Q: What is the starting design, and how does it sit on the target?

The target is an HPt domain-containing protein from Flavobacteriales: MEMHPRFDQYDAIFGDDPQAYQEFLEALEATLIKSKRNLLEAAAAQDWNVISATRHSLKPTMTLLGAEPVNDLLHQWRPSMSALDPSALDAMLSLVLDAIADKKAKTA

The starting binder is a nanobody (VHH): EVQLVESGGGLVQAGGSLRLFCAASGFTFSEAEIAWLRQAPGKRREWVALIEPGGIPIYADSVKDRFTISRDNAKNTVSLQMNSLKPEDTAIYFCARATPSYPALWGQGTQVTVSS

The predicted pose of the binder on its target:
């Protein structure tokens, strides 16, 4: 699964202000870590309301970052399908988080 | 033609509230990522909040739980509700629009002054 997160739209807002960009990227990272934890816990508990709400909340961010494989995977996370793959989600979101960490290092 | 205009700033006592508005002309907010940033006298500009189309609002730690960003697509506006204001929140507040392929569009700013 090949995914290359992009920062073009955040660059448009923050690109000439590295300190503000760093602060935003830290907040984005913290938000995604919490979302990942919530999704993994909800998958284990089969809490479909939390899965659906978190999937909906993440979709625009994943689209903007070019992380469509996350959206594609979560599209399958519904009660009518036996395609919950927590390991795949963990791996994909970890790749997004790694890209954010790399971007933070480059804007510092 | 294409512009952002901030409004709603003013003088308020510590612990008080203000609601800022960012109005757009020449484009629609419904597909735009909108951020609020602020700059205090003698300090660097810092980001405050960002709202994505249909997505999660994201807040700086310094304003989390006190500020709320929201979008009103019918009025083509984004607002920032600021509660429990502190003197440290004193700044000029700007809204900015991201585009997929172009530099951000900025407003002129609105002054918020929080007195102790």
């Amino acid at each position: 699964m090949e995914m290359h997160p992009r920062f073009d739209q955040y660059d448009a807002i923050f690109g000439d202000d590295p300190q503000a960009y760093q602060e935003f990227l830290e907040a984005l990272e913290a938000t995604l870590i919490k979302s990942k934890r919530n999704l993994l816990e909800a998958a284990a508990a089969q809490d479909w309301n939390v899965i659906s709400a978190t999937r909906h909340s993440l979709k625009p961010t994943m689209t903007l970052l070019g992380a469509e494989p996350v959206n594609d995977l979560l599209h399958q996370w519904r009660p009518s399908m036996s395609a919950l793959d927590p390991s795949a989600l963990d791996a994909m979101l970890s790749l997004v988080l790694d890209a954010i960490a790399d971007k933070k290092a480059k804007t510092a | 033609e294409v512009q952002l205009v901030e409004s709603g700033g003013g003088l308020v006592q510590a612990g008080g509230s203000l609601r800022l508005f960012c109005a757009a002309s020449g484009f629609t907010f419904s597909e735009a990522e909108i951020a609020w940033l602020r700059q205090a006298p003698g300090k660097r500009r810092e980001w405050v909040a960002l709202i994505e189309p249909g997505g999660i609002p994201i807040y700086a730690d310094s304003v989390k739980d006190r500020f709320t960003i929201s979008r009103d697509n019918a009025k083509n506006t984004v607002s920032l509700q600021m509660n429990s204001l502190k003197p440290e929140d004193t700044a000029i507040y700007f809204c900015a629009r991201a585009t997929p392929s172009y530099p951000a569009l900025w407003g002129q700013g609105t002054q918020v002054t929080v007195s102790s």

A: The model cannot place it on the target with confidence. Every structure and outcome here is computed, not measured. Residues are numbered sequentially along each chain, without an antibody numbering scheme. Edits are always to the binder, and each trial is compared with the template, the best design so far.

Q: What does E31D+P103K do?

A: Predicted binding is much stronger, and this becomes the template. A pose emerges, yet D31 in CDR1 makes no consistent contact and K103 in CDR3 only grazes target A12. These contacts do not explain the gain, and neither edit can be credited alone.

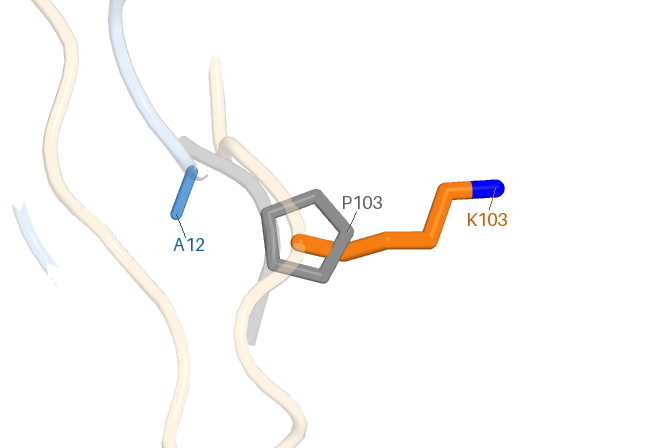
P103K beside target A12, with the old side chain gray, the new one orange and target residues blue. Throughout, dashed lines are the polar contacts of just the one model drawn; the description keeps to bonds found in a majority of the models.

Q: How does P53M+K103I fare?

A: It is predicted to be deleterious. Position 53 in CDR2 still just brushes target P60, as 103 does target A12, so the new hydrophobic side chains find little to cover. In the binder's framework, R45 stops packing on target D17, and W47 on target A20.

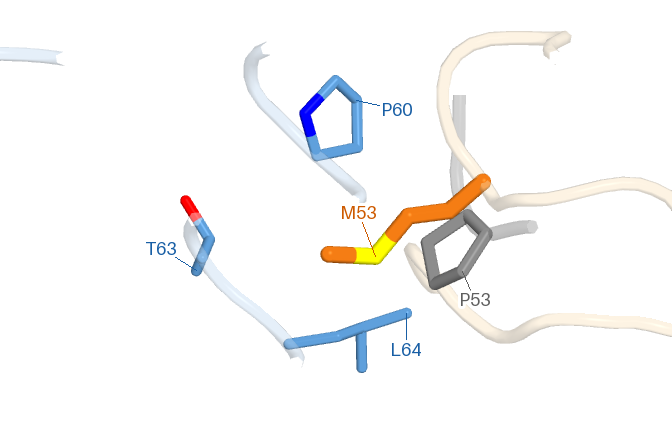
P53M near target P60, T63 and L64.

Q: And E33S+I58L?

A: The modelled interaction gets stronger, and both edits enter the template. In CDR2, I58 packs on target A27 and L28, while leucine also reaches F24 and T31, suggesting a better fit to this largely nonpolar helix face. In CDR1, serine touches target Y10 and I13 more lightly than glutamate, but may spare the cost of burying a charge.

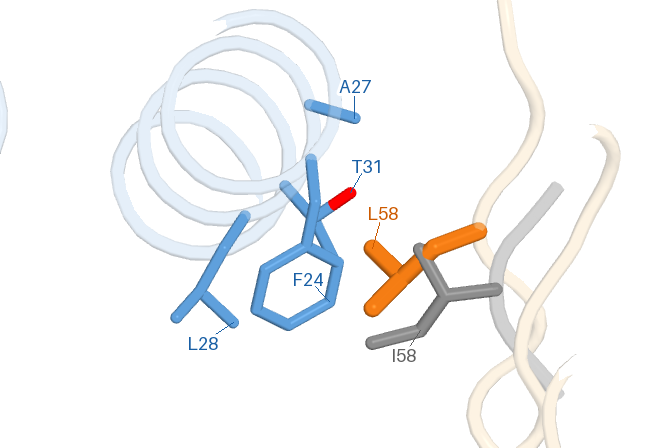
I58L against target F24, A27, L28 and T31.

Q: What about A32K+E52N?

A: This design is much less likely to bind, by the model. E52 in CDR2 hydrogen-bonds to target Y10 and packs on Y10 and T61. The shorter, neutral asparagine bonds to T61 but gives up Y10, a plausible cost. K32 in CDR1 merely skims target Q9, where alanine has no steady contact.

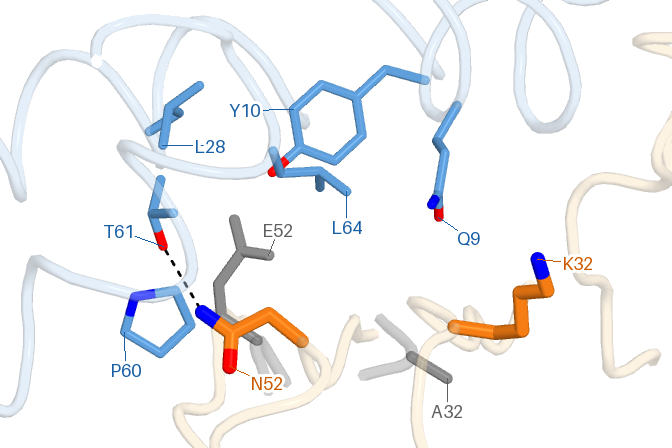
E52N and A32K with target Q9, Y10, P60 and T61.

Q: What happens with S33P+L58P?

A: Predicted binding is far weaker. P33 gains packing on target Q9, I13 and L64, but P58 keeps only F24, leaving A27, L28 and T31. Proline is probably too compact to cover that patch, and either proline could strain the backbone.

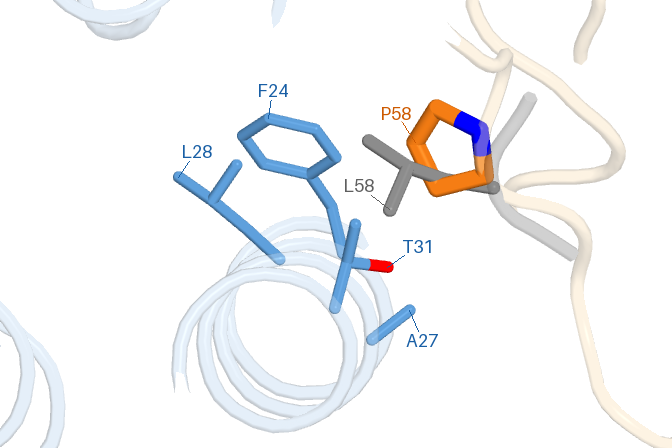
L58P facing target F24, A27, L28 and T31.

Q: How about E52D+I56G?

A: The pair is predicted to be deleterious. Aspartate hydrogen-bonds to target Y10 and T61, but packs on L64 in place of those residues. Glycine in CDR2 gives up isoleucine's packing on target S57 and L58. Keeping the acid is not enough here, though the glycine may be responsible.

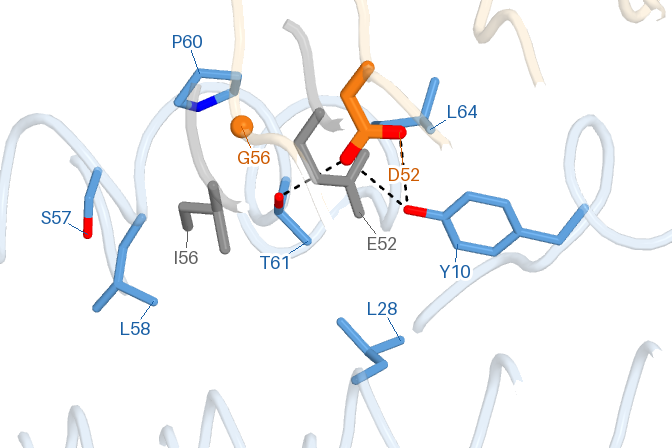
E52D and I56G with target Y10, S57, L58 and T61.

Q: What comes of G54S+A104L?

A: The modelled interaction gets much weaker, despite new contacts. S54 in CDR2 hydrogen-bonds to the backbone of target S57, which glycine only brushes, and L104 in CDR3 extends alanine's packing from target A12 to I13. However, binder R45 loses its salt bridge to target D17, so the added bulk may shift the pose.

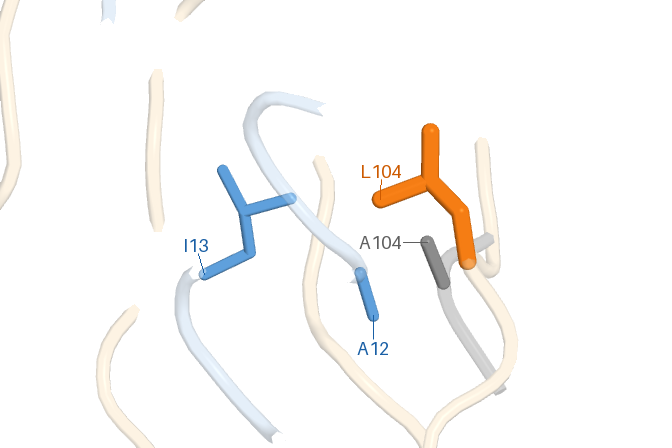
A104L beside target A12 and I13.

Q: And G54M+I56N?

A: It is predicted to bind far more weakly. M54 packs on target P60, and N56 trades packing on target L58 for a hydrogen bond to the S57 backbone. Binder E52 also stops packing on target Y10. Perhaps the loop needs glycine at 54, which can adopt backbone angles that other residues resist.

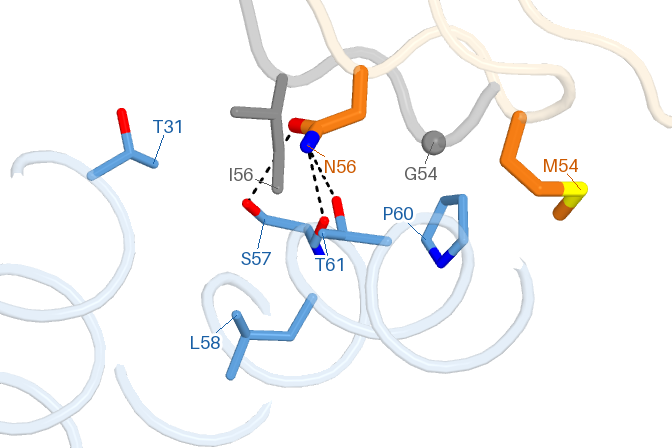
I56N and G54M near target S57, L58 and P60.

Q: What does I56P+L58F give?

A: Predicted binding is stronger, and this is the new template. F58 meets the same target residues as leucine, F24, A27, L28 and T31, with a broad aromatic ring that may cover them better. P56 makes lighter contact than isoleucine but could stiffen CDR2. Binder E52 gains a hydrogen bond to target T61, and Y102 picks up packing on target D8. The edits' shares cannot be separated.

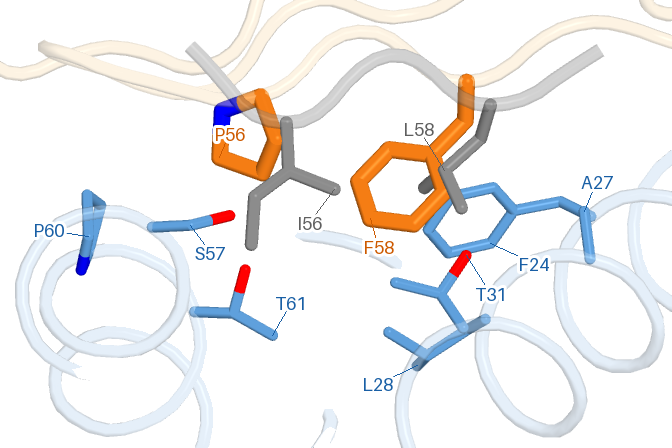
L58F and I56P with target F24, A27, L28, T31 and S57.

Q: How does P56T+A98V do?

A: The pair is predicted to be strongly deleterious. V98 in CDR3 adds target I13 to alanine's contact with Q9, while T56, like proline, hardly engages the target. The R45 salt bridge to target D17 disappears, and binder D61 comes near the like-charged target E23, suggesting a less favorable seating.

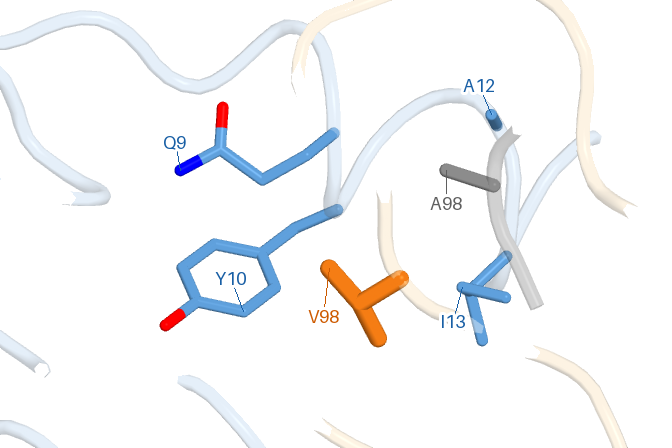
A98V near target Q9 and I13.

Q: What about E52R+A104F?

A: Binding is much less likely by the model, which no longer finds a reliable pose. Arginine replaces the acid that hydrogen-bonds to target Y10 and T61 with a longer, positive side chain. Phenylalanine puts a large ring where alanine grazes target A12. Either could disrupt the fit.

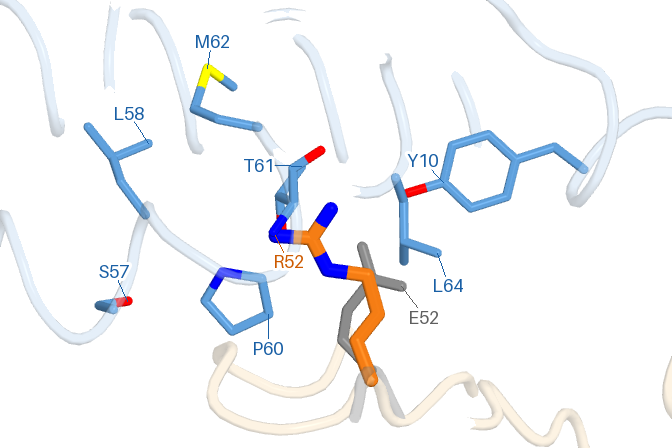
E52R, laid onto the template's pose, near target Y10 and T61.

Q: And G54L+P56L?

A: Predicted binding is far weaker. L54 packs on target P60, which glycine only skims, and L56 stays in light contact around target S57 and T61. No losses appear elsewhere, so contacts do not explain the drop. The loop's shape may depend on its glycine and proline.

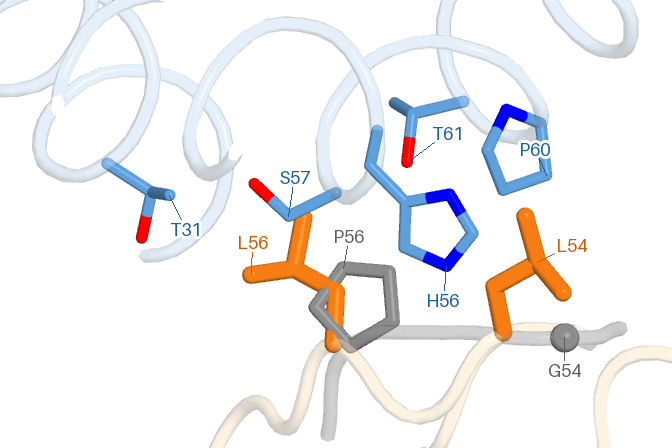
P56L and G54L near target S57, P60 and T61.

Q: What happens with F58I+Y102M?

A: The modelled interaction weakens greatly. Isoleucine holds target A27 and L28 but loses F24 and T31. In CDR3, Y102 packs on target D8 and Q9, whereas methionine finds no lasting contact. Both aromatic rings seem to supply surface that their replacements lack.

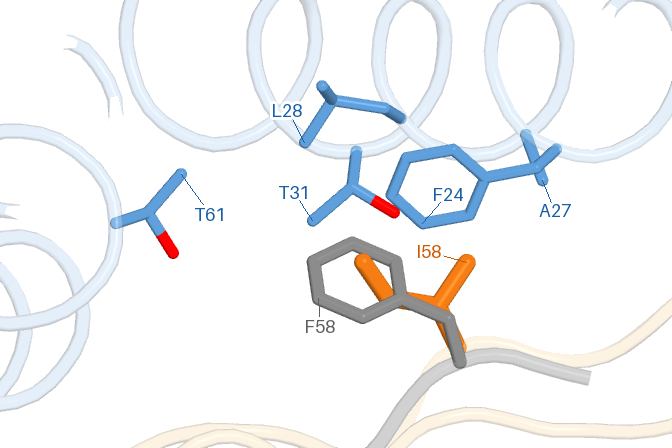
F58I facing target F24, A27, L28 and T31.

Q: How about Y59W+A96P?

A: It is predicted to bind more weakly. Position 59 in CDR2 still only brushes target A27, and 96 in CDR3 target I13, while binder Y102 stops packing on target D8. Proline at the base of CDR3 might reposition that loop.

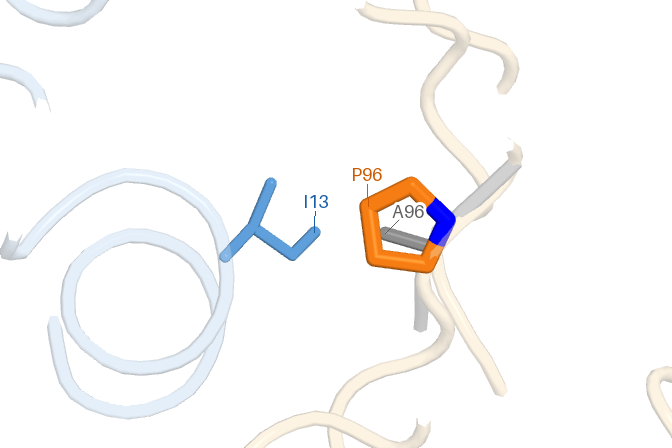
A96P beside target I13.

Q: What comes of E52V+P56T?

A: These edits are predicted to be highly deleterious. Valine packs on target L64 but cannot make glutamate's hydrogen bonds to Y10 and T61, and it loses the packing on Y10. T56 gains a hydrogen bond to the backbone of target S57, apparently too little to compensate.

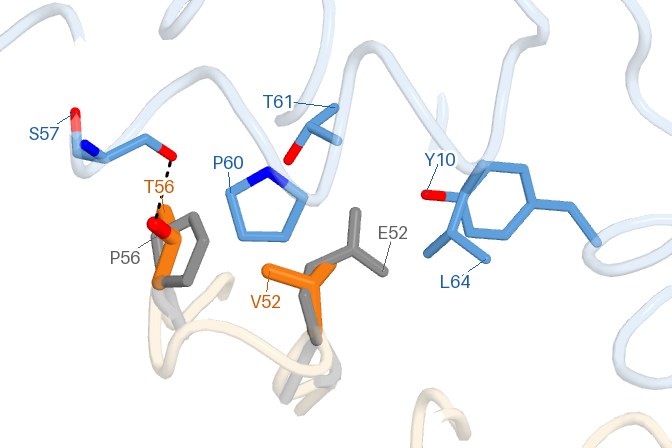
E52V and P56T with target Y10, S57, T61 and L64.

Q: And L50E+P53T?

A: The design is far less likely to bind, by the model, and its pose becomes uncertain. L50 in CDR2 packs on target Y10, F14 and F24, so glutamate would bring a charge into an aromatic cluster. That seems the likelier cause, as P53 only grazes target P60 and L64, though threonine could alter the loop.

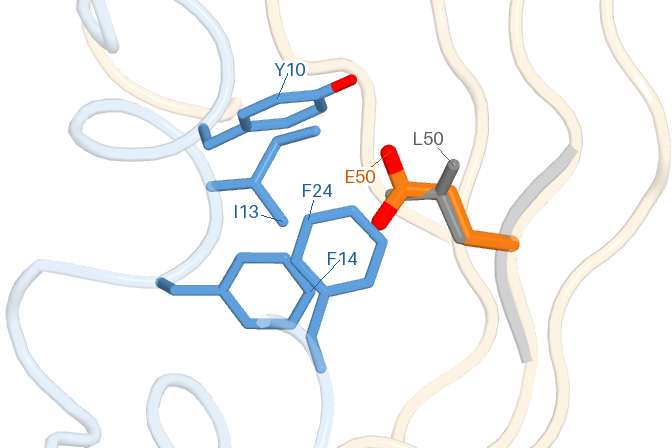
L50E, laid onto the template's pose, among target Y10, I13, F14 and F24.

Q: How does P56T+F58W fare?

A: Predicted binding is much weaker. Tryptophan packs on the same target residues as phenylalanine, and T56 keeps proline's light contacts, though binder R45 stops packing on target D17. The larger ring may fit poorly, but every design carrying P56T drops sharply, so tryptophan cannot be singled out.

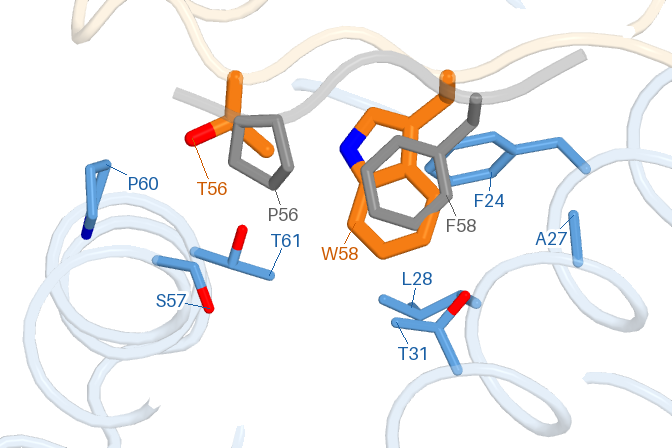
F58W and P56T with target F24, A27, L28, T31 and S57.

Q: What does F58M+Y102R do?

A: The modelled interaction gets weaker. Methionine keeps target F24, A27 and L28 but misses T31. Arginine forms a salt bridge with target D8 while giving up tyrosine's packing on Q9. The new charge pair does not appear to repay the loss of the rings.

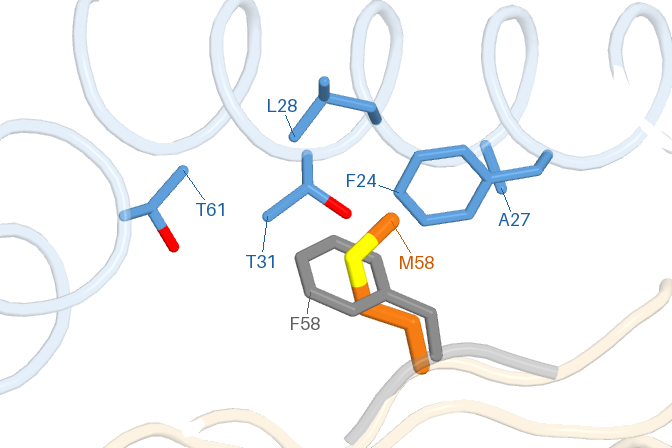
F58M against target F24, A27, L28 and T31.

Q: What about A32R+P53I?

A: The pair is predicted to be deleterious. R32 packs on target Q9, which alanine just brushes, while I53 keeps proline's faint contact with target P60 but loses L64. Such small changes explain little, though proline may help shape CDR2.

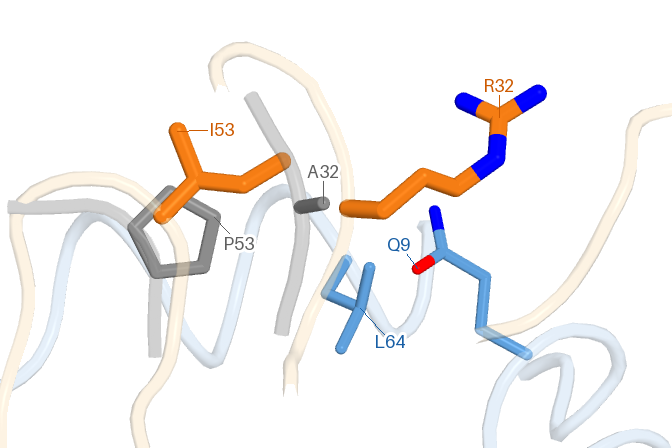
P53I and A32R near target L64 and Q9.

Q: Which design is best overall?

A: The template formed by I56P+L58F. Relative to the start it carries E31D+E33S+I56P+I58F+P103K, has a confidently modelled interface and is predicted to bind far more tightly.

Its sequence is: EVQLVESGGGLVQAGGSLRLFCAASGFTFSDASIAWLRQAPGKRREWVALIEPGGPPFYADSVKDRFTISRDNAKNTVSLQMNSLKPEDTAIYFCARATPSYKALWGQGTQVTVSS

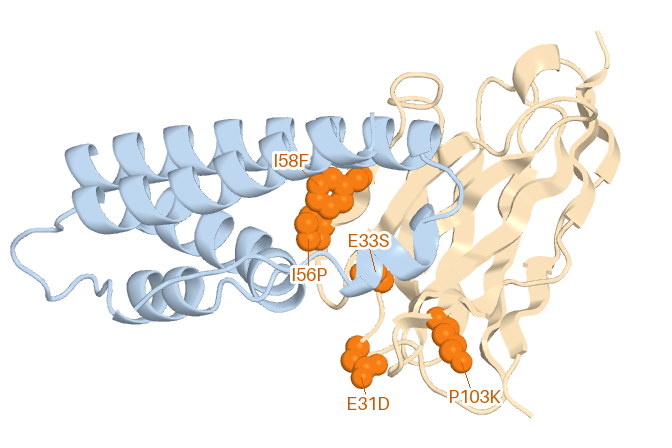
The whole final complex, with the target pale blue, the binder pale orange and side chains that differ from the start as orange spheres.

Q: What does this target want from a binder?

A: The predictions favor a hydrophobic center spanning CDR2 and the framework. Binder L50 packs on target Y10, F14 and F24, and F58 covers target F24, A27, L28 and T31. Framework L37 meets target F14, while W47 lies across target F14, A20, E23, F24 and A27.

Around that center, they favor glutamate at 52 to hydrogen-bond with target Y10 and T61, arginine at 45 to pair with target D17, and serine at 33 to hydrogen-bond with target Q9. In CDR3, small A98 packs on target Q9, and aromatic Y102 on target D8 and Q9. P53, G54 and P56 seem to serve loop shape, and D31 and K103 are retained without a clear contact role.

Because edits come in pairs, individual causes remain inferences. Still, the predictions argue against charge at 50, replacing E52 or the rings at 58 and 102, extra bulk at 32, 54 or 104, and threonine at 56. A new contact at the rim is no assurance of stronger predicted binding.